Target, a bacterial Apea-like HEPN domain-containing protein (possibly one domain of it): MVLVTRYMGAKNIREMMQKDQYIEVFTHTQLGIEKILWDKIVGIFESEKAMLVRKTIEESRGRTDRSNATTGELIKWAHFLGAIDNYEWSDLIDFNKKRNDIIHGHGQWWHFDKKHREALYKGIRFLEKNDF

Starting antibody Fv: VH: QVQLQQSDAELVKPGASVKISCKASGYIFINYQMHWAKQKPEQGLEWIGYINPNSDITKYNEKFKGKATLTADKSSSTAYMQLNSLTSEDSAVYFCKRTTGNHWGQGTTLTVSS VL: DIQMTQSPASLSVSVGETVTITCRASENILEDLAWYQQKQGKSPQLLVYAATNLADGVPSRFSGSGSGTQYSLKINSLQSEDFGSYYCQHEFSYPYTFGGGTRLEIK

Folding the sequences together gives this model.
Amino acid sequence: MVLVTRYMGAKNIREMMQKDQYIEVFTHTQLGIEKILWDKIVGIFESEKAMLVRKTIEESRGRTDRSNATTGELIKWAHFLGAIDNYEWSDLIDFNKKRNDIIHGHGQWWHFDKKHREALYKGIRFLEKNDF
Amino acid sequence: QVQLQQSDAELVKPGASVKISCKASGYIFINYQMHWAKQKPEQGLEWIGYINPNSDITKYNEKFKGKATLTADKSSSTAYMQLNSLTSEDSAVYFCKRTTGNHWGQGTTLTVSS
Amino acid sequence: DIQMTQSPASLSVSVGETVTITCRASENILEDLAWYQQKQGKSPQLLVYAATNLADGVPSRFSGSGSGTQYSLKINSLQSEDFGSYYCQHEFSYPYTFGGGTRLEIK
């Protein structure tokens, strides 16, 4: 898969959901969530401090050249810093857990059910409420 | 503590315009959409629309296009709703609400009377 | 536009009774539904979000349920402070329409 520099908006993601493209829906929604969370975190701080905070978060997981905060870690940082409220945090944690079930599941051990669908929509709603 | 403080009640004549304010505090104003709702006496609630204070993106219920104009001032953390060409049908309580959580303004009563 | 049909429009009930209020959406809203309580002269207060999740500070006697187009708010063992109006609202797509409301009166 070639990563593009442009994000898919919530409208297009909803269209994929209606076509049952659940893995693609989770993936694009996760990318949008991360973009929004970074924007909210850096928006707390003045420009110079924002760059230091971003660098600190990215490096907190060790020193790998591919190391970025996992989505789960970024959600925790955003909540701790007050960039998202408890309602957003709860929804995003559920989204991330259900995404991990699907992305890291193998064979027929994991199946897409009502709870996975609900978690997808929590992520999509987060994008929409941030005009993504 | 998140607070949304709306401007005082208004008594205006038909044909006038009014601008209702909603001043936010206790959170990062530009991180959340601000929604507006109308409630006529002893009637239900109607969703008017929202503004994203960061981008100025707005969405309106079609019923309120041309009636309501939503704006926001980042420097004062204040959202505004202007209502134009007022008639008695615009007499209502108007609420602002932040998009997530349980954060409502106290309401602004608008009375349009000849 | 998605229409929200709420019933009943009003109820008069006694403390201790169990009350169920319903909302029907004109199309599937995928559990994107909130319930609000509004006391006379006050702003609405969130009770339930995403059809089933209680908002912070809401007593456990309140519960939300439903899926697709059919949703319910249940109040077990009604208390005197539960009187007021109740509204559902969907946030599935714009406009975010409200139900017509239910006025709950306590004898």

Antibody residues are marked HC (heavy chain) or LC (light chain), and unmarked residues belong to the target. Numbering is sequential along each chain. All structures and binding outcomes here are predictions, not measurements.

The site is largely helical and rich in charge. The starting HC meets Lys40, Ile44, Asp85, Glu88 and the stretch from Glu128 to Asp131. The LC lies against Arg14, Tyr87, Tyr121, Arg125 and Lys129. The starting design is the first running best.

## Variant 1: HC 50, LC 32 and 92

This variant has serine in place of HC Tyr50, leucine in place of LC Asp32 and valine in place of LC Phe92. The tyrosine hydrogen-bonds to Asp131, the aspartate forms a salt bridge with Arg125, and the phenylalanine rests on Arg14.

It is a much poorer predicted binder than the start and is dropped. No reliable pose emerges. Removing two rings and a charge pair at once may cost too much, but their shares cannot be separated.

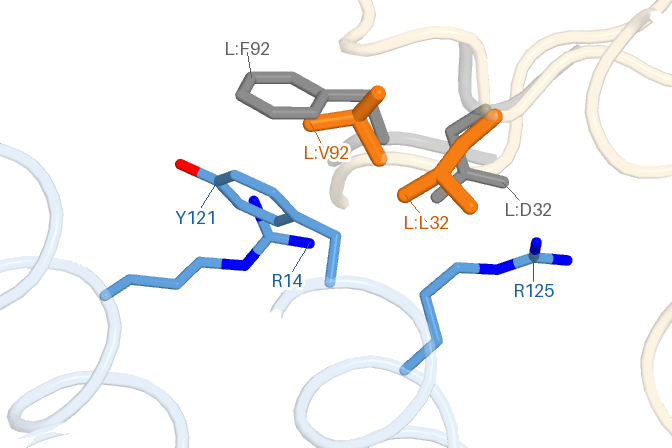
Leucine at LC 32 and valine at LC 92, overlaid on the earlier pose near Arg14, Tyr121 and Arg125, with old side chains gray, new ones orange and target residues blue. In every panel, a dashed line is a polar contact in that particular model; the text follows the consensus of the predictions, so the two can differ.

## Variant 2: LC 30

The single mutation is aspartate in place of LC Leu30, a CDR-L1 residue that lies against Tyr121.

Predicted binding is improved, and this becomes the running best. The aspartate stays against Tyr121, hydrogen-bonds to it and forms a salt bridge with Arg117. The gain probably comes from these polar contacts, which leucine cannot make.

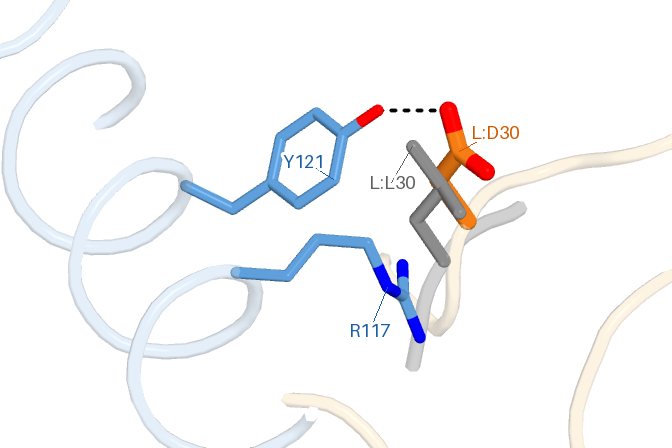
Aspartate in place of LC Leu30, with Arg117 and Tyr121.

## Variant 3: HC 32 and LC 32

Here asparagine stands in place of HC Tyr32, and glutamate in place of LC Asp32. The tyrosine lies on Glu88 and hydrogen-bonds to it and to the Asp85 backbone. The aspartate now pairs with both Arg14 and Arg125.

The variant is predicted to bind far worse and is set aside. Glutamate keeps both salt bridges, though it packs less against Arg125, while asparagine only grazes Glu88. The lost tyrosine contacts are a likely contributor.

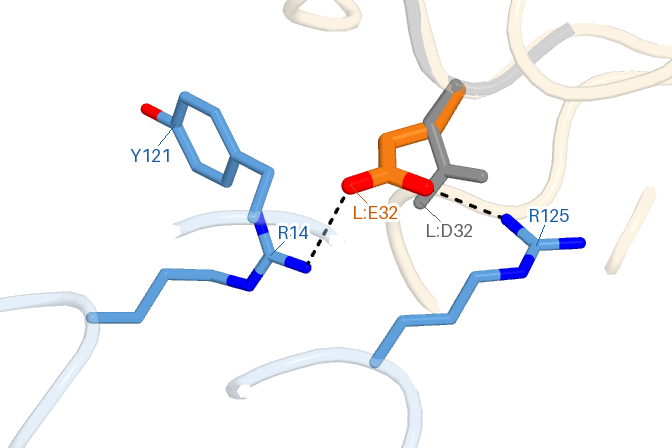
Glutamate in place of LC Asp32, with Arg14, Tyr121 and Arg125.

## Variant 4: HC 28 and 57, LC 56

The mutations are valine in place of HC Ile28, phenylalanine in place of HC Ile57 and leucine in place of LC Asp56. The isoleucines touch Ile44 and Asp131 respectively. The aspartate lies on Tyr87 and hydrogen-bonds to it through its own backbone.

By the model, this variant is much less likely to bind, so the running best stands. With no dependable pose, the contacts cannot show which mutation is responsible.

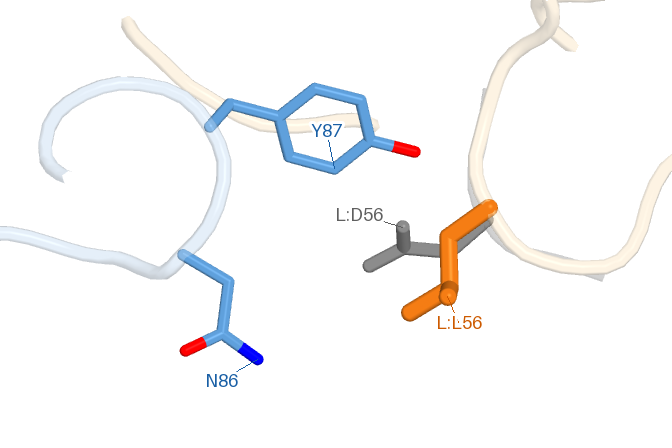
Leucine in place of LC Asp56, overlaid on the earlier pose near Asn86 and Tyr87.

## Variant 5: HC 32 and LC 94

Leucine goes in place of HC Tyr32, the partner of Asp85 and Glu88. Lysine goes in place of LC Tyr94, which just brushes Glu128.

The pair is predicted to weaken binding greatly and is not kept. The pose shifts, leaving leucine loosely near Lys40, Gly43 and Ile44, and lysine near the like-charged Lys129. Packing on Lys40, Asp131 and Tyr87 is lost elsewhere. The tyrosine at HC 32 may help hold the pose, though the lysine could also disturb it.

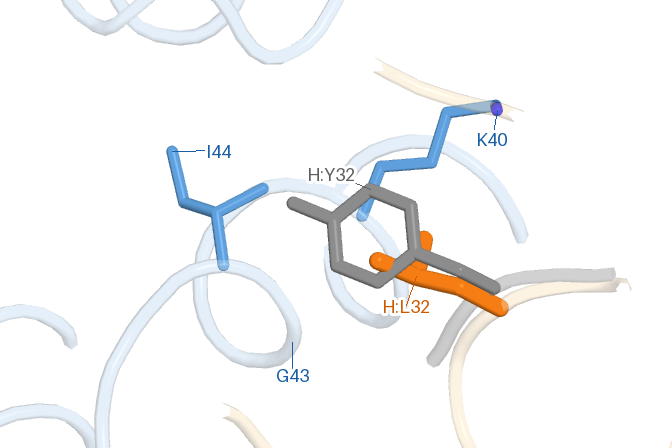
Leucine in place of HC Tyr32 near Lys40, Gly43 and Ile44, with the old binder overlaid on the new pose.

## Variant 6: HC 33

This variant carries arginine in place of HC Gln33. The CDR-H1 glutamine hydrogen-bonds to Asp131 and the backbones of Glu128 and Lys129, and rests on Lys129.

Predicted binding is sharply reduced, so glutamine stays. Arginine keeps the backbone bonds and makes a salt bridge with Asp131, while HC Ile57 loses its contact there. These changes hardly explain so large a drop. A bulkier, positive side chain may sit poorly beside Lys129.

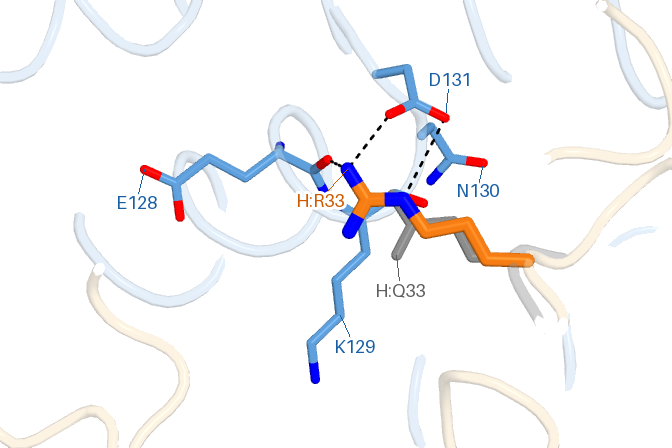
Arginine in place of HC Gln33, with Glu128, Lys129, Asn130 and Asp131.

## Variant 7: HC 100

The mutation is proline in place of HC Thr100, a CDR-H3 residue that hydrogen-bonds to Asp85 and lies against Glu88.

The result is a far poorer predicted binder and is discarded. The model finds no convincing pose. Proline has neither a hydroxyl nor a backbone NH to offer Asp85, and it may also distort this short loop.

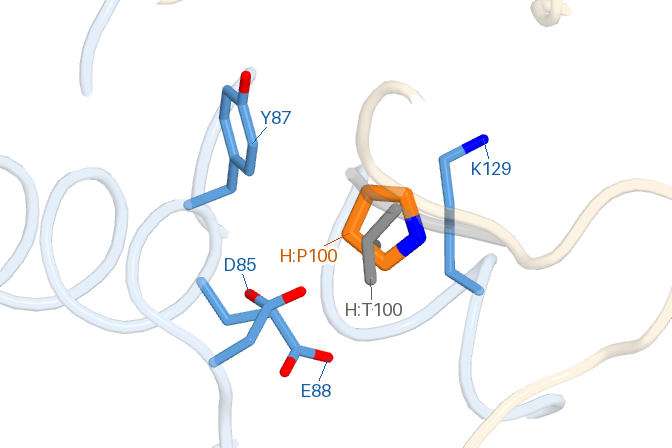
Proline in place of HC Thr100, with Asp85, Tyr87, Glu88 and Lys129.

## Variant 8: HC 33 and 50, LC 91

Arginine in place of HC Gln33 comes with methionine in place of HC Tyr50 and tryptophan in place of LC Glu91. Both old HC residues hydrogen-bond to Asp131, and the glutamate forms a salt bridge with Lys129.

This variant is predicted to bind much worse and is not carried forward. Its pose is uncertain. The arginine is costly even alone, and the other mutations remove polar partners from the same stretch of target.

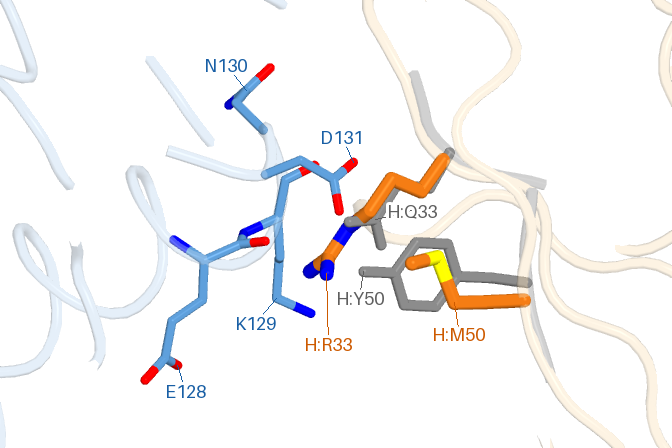
Arginine at HC 33 and methionine at HC 50, overlaid on the earlier pose near Glu128 to Asp131.

## Variant 9: HC 99 and 100, LC 31

Serine goes in place of both HC Thr99 and HC Thr100, and asparagine in place of LC Glu31. HC Thr99 grazes Lys129, HC Thr100 contacts Asp85 and Glu88, and LC Glu31 has no lasting contact.

The combination is a better predicted binder and becomes the running best. The serines preserve the threonines' contacts, and asparagine settles against Glu118. LC Leu46 gains contact with Tyr87 and the LC Phe92 backbone bonds to Arg14, although LC Asp30 loses its hydrogen bond to Tyr121. Removing a negative charge near Glu118 plausibly helps, but no variant isolates it.

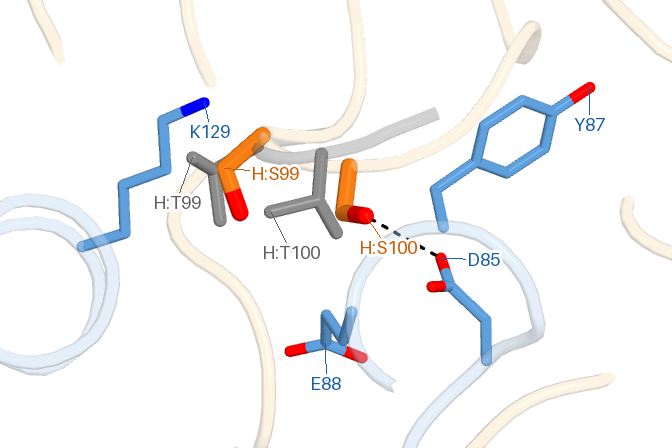
Serines in place of HC Thr99 and HC Thr100, with Asp85, Tyr87, Glu88 and Lys129.

## Variant 10: HC 101 and LC 92

This variant has leucine in place of HC Gly101, which lightly touches Asp85 and Tyr87. It also has glutamine in place of LC Phe92, which lies on Tyr121 and bonds to Arg14 through its backbone.

The model rates it far less likely to bind, and both mutations are dropped. Leucine finds no steady partner, while glutamine bonds to Arg14 but leaves Tyr121. Neighbouring packing on Arg117, Glu118 and Tyr87 loosens, despite a few new contacts. Lost hydrophobic packing or a disturbed CDR-H3 could each be responsible.

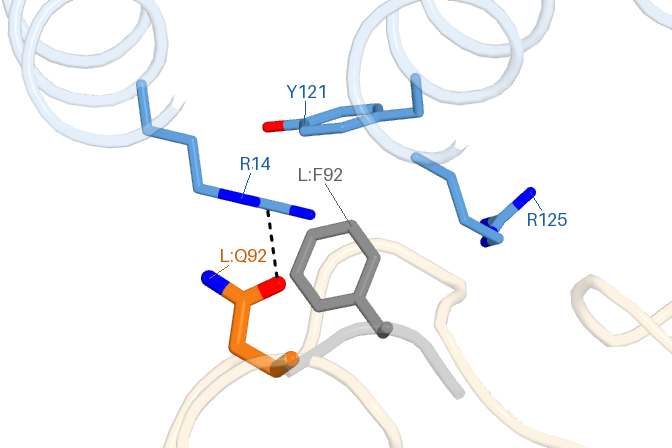
Glutamine in place of LC Phe92, with Arg14, Tyr121 and Arg125.

## Variant 11: HC 31 and LC 30

Phenylalanine is put in place of HC Asn31, whose backbone hydrogen-bonds to Lys40. Serine is put in place of LC Asp30, which pairs with Arg117 and lies against Tyr121.

Together they are predicted to strengthen binding, giving a new running best. Phenylalanine keeps the backbone bond and packs against Lys40, Ile44 and Ala83. Serine gives up the salt bridge and touches Glu118. New hydrogen bonds link LC Tyr49 to Ser90 and LC Asp56 to Asn86. The ring's cover of a nonpolar patch is a likely source of the gain, though serine may contribute.

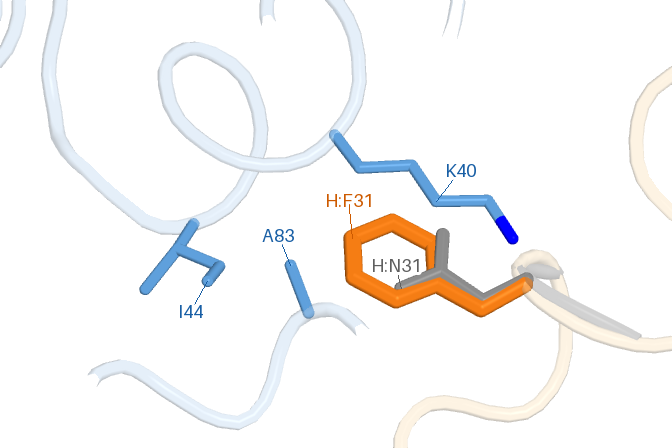
Phenylalanine in place of HC Asn31, with Lys40, Ile44 and Ala83.

## Variant 12: HC 57 and 100, LC 30

The mutations are lysine in place of HC Ile57, threonine in place of HC Ser100 and leucine in place of LC Ser30. The isoleucine touches Asp131, HC Ser100 contacts Asp85 and Glu88, and LC Ser30 touches Glu118.

Predicted binding is essentially unchanged, and the running best stands. Lysine adds a salt bridge with Asp131, threonine matches serine's contacts, and leucine rests on Arg117 and Tyr121. HC Tyr32 loses its bond to the Asp85 backbone. Gains and losses may cancel, or these positions may simply be tolerant.

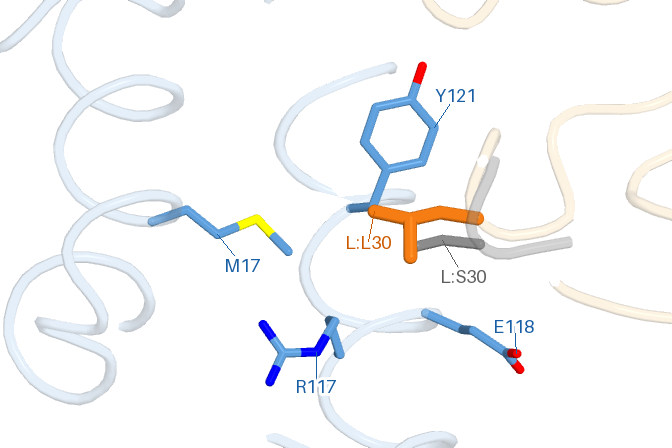
Leucine in place of LC Ser30, with Met17, Arg117, Glu118 and Tyr121.

## Variant 13: HC 31 and LC 32

Valine stands in place of HC Phe31, which covers Lys40, Ile44 and Ala83. Asparagine stands in place of LC Asp32, the charge partner of Arg125.

This is a much poorer predicted binder and is not kept. Valine retains only the backbone bond to Lys40, and asparagine reduces the salt bridge to a hydrogen bond. LC bonds to Asn86, Ser90 and Lys114 also disappear. Both the smaller side chain and the missing charge could matter.

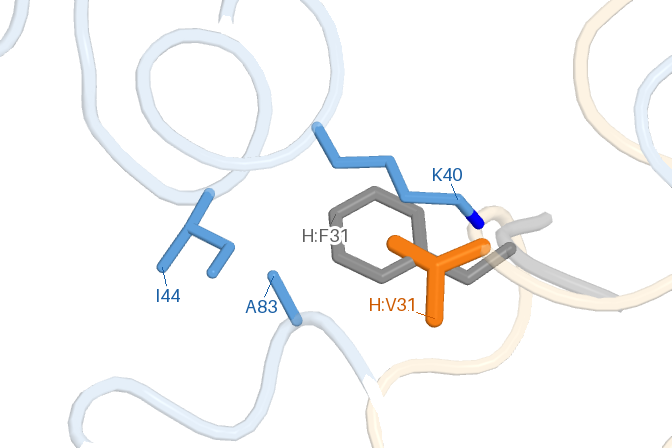
Valine in place of HC Phe31, with Lys40, Ile44 and Ala83.

## Variant 14: HC 100

The only mutation is asparagine in place of HC Ser100, which hydrogen-bonds to Asp85 and lies against Glu88.

The variant is predicted to bind worse, so serine stays. Asparagine bonds to Glu88 and Lys129 instead of Asp85, and the LC loses contacts with Ser90 and Glu118. A small hydroxyl side chain seems to suit Asp85, since serine and threonine both keep that bond.

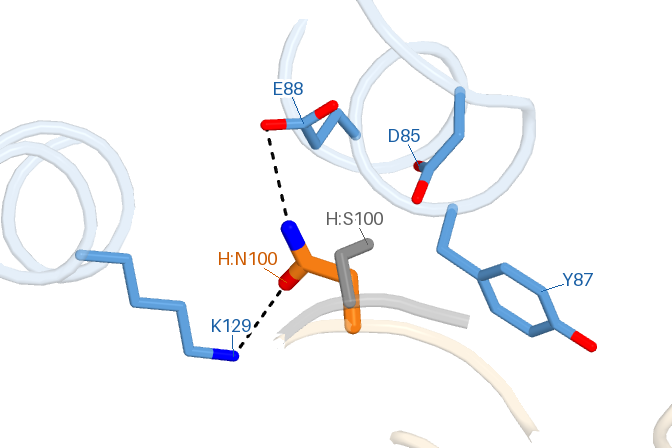
Asparagine in place of HC Ser100, with Asp85, Tyr87, Glu88 and Lys129.

## Variant 15: HC 28 and 50, LC 92

This variant has asparagine in place of HC Ile28, phenylalanine in place of HC Tyr50 and isoleucine in place of LC Phe92. HC Ile28 now only brushes Ile44, HC Tyr50 hydrogen-bonds to Asp131, and LC Phe92 contacts Arg14 and Tyr121.

Predicted binding is reduced, and the running best is retained. Asparagine makes no lasting contact, while isoleucine keeps both contacts at LC 92. The new phenylalanine still touches Asp131 but lacks the hydroxyl to bond with it, which may account for part of the drop.

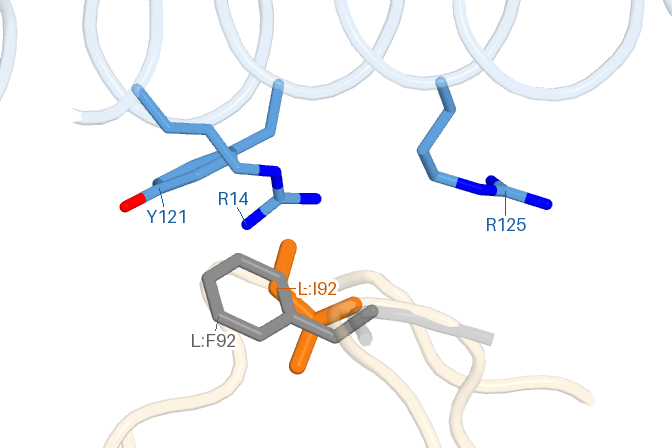
Isoleucine in place of LC Phe92, with Arg14, Tyr121 and Arg125.

## Variant 16: HC 32

Proline goes in place of HC Tyr32, which bonds to Glu88 and the Asp85 backbone.

The mutation is predicted to weaken binding and is dropped. Proline has no steady contact, and the LC bonds to Asn86 and Ser90 are lost. As with asparagine and leucine here, the replacement probably lacks the tyrosine's combination of reach and hydrogen bonding.

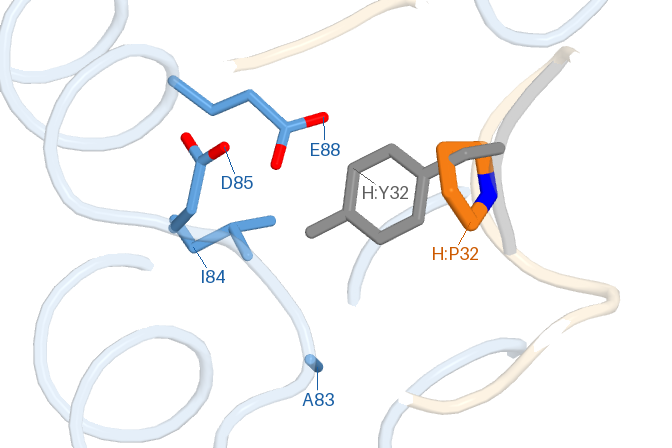
Proline in place of HC Tyr32, with Ala83, Ile84, Asp85 and Glu88.

## The resulting design

Variant 11 is the best overall, a far better predicted binder than the start, with a confidently modelled interface. Its new residues are HC Phe31, HC Ser99, HC Ser100, LC Ser30 and LC Asn31.

Final sequence: VH: QVQLQQSDAELVKPGASVKISCKASGYIFIFYQMHWAKQKPEQGLEWIGYINPNSDITKYNEKFKGKATLTADKSSSTAYMQLNSLTSEDSAVYFCKRSSGNHWGQGTTLTVSS VL: DIQMTQSPASLSVSVGETVTITCRASENISNDLAWYQQKQGKSPQLLVYAATNLADGVPSRFSGSGSGTQYSLKINSLQSEDFGSYYCQHEFSYPYTFGGGTRLEIK

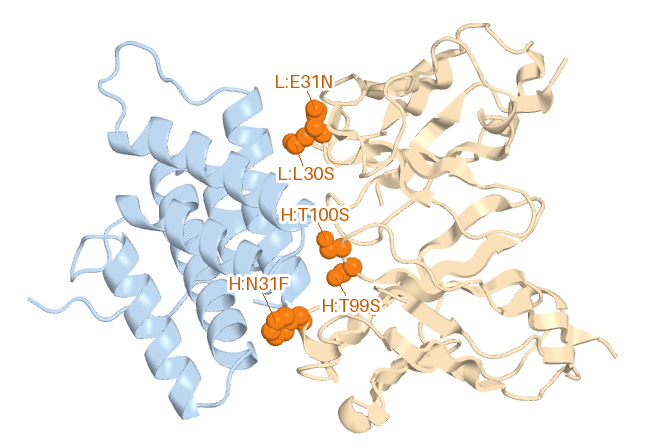
The final complex, with the target pale blue, the binder pale orange and side chains that differ from the start as orange spheres.

## What the target wants

Around Asp85 and Glu88, the predictions favor tyrosine at HC 32 and a small hydroxyl side chain at HC 100, with HC Arg98 pairing with Asp85. Along Glu128 to Asp131, they favor glutamine at HC 33, supported by HC Tyr50, HC Asn52 and the acidic LC Glu91.

Evidence from combined mutations points to an aromatic ring at HC 31 over Lys40, Ile44 and Ala83. It also suggests aspartate at LC 32 for Arg125, a large hydrophobic residue at LC 92 against Tyr121, and a neutral residue at LC 31 near Glu118. LC 30 appears to accept several side chains.

The predictions argue against proline at HC 32 or HC 100, asparagine at HC 100 and arginine at HC 33. An extra salt bridge does not reliably improve predicted binding on this charged surface, so the existing hydrogen bonds and packing are worth preserving first.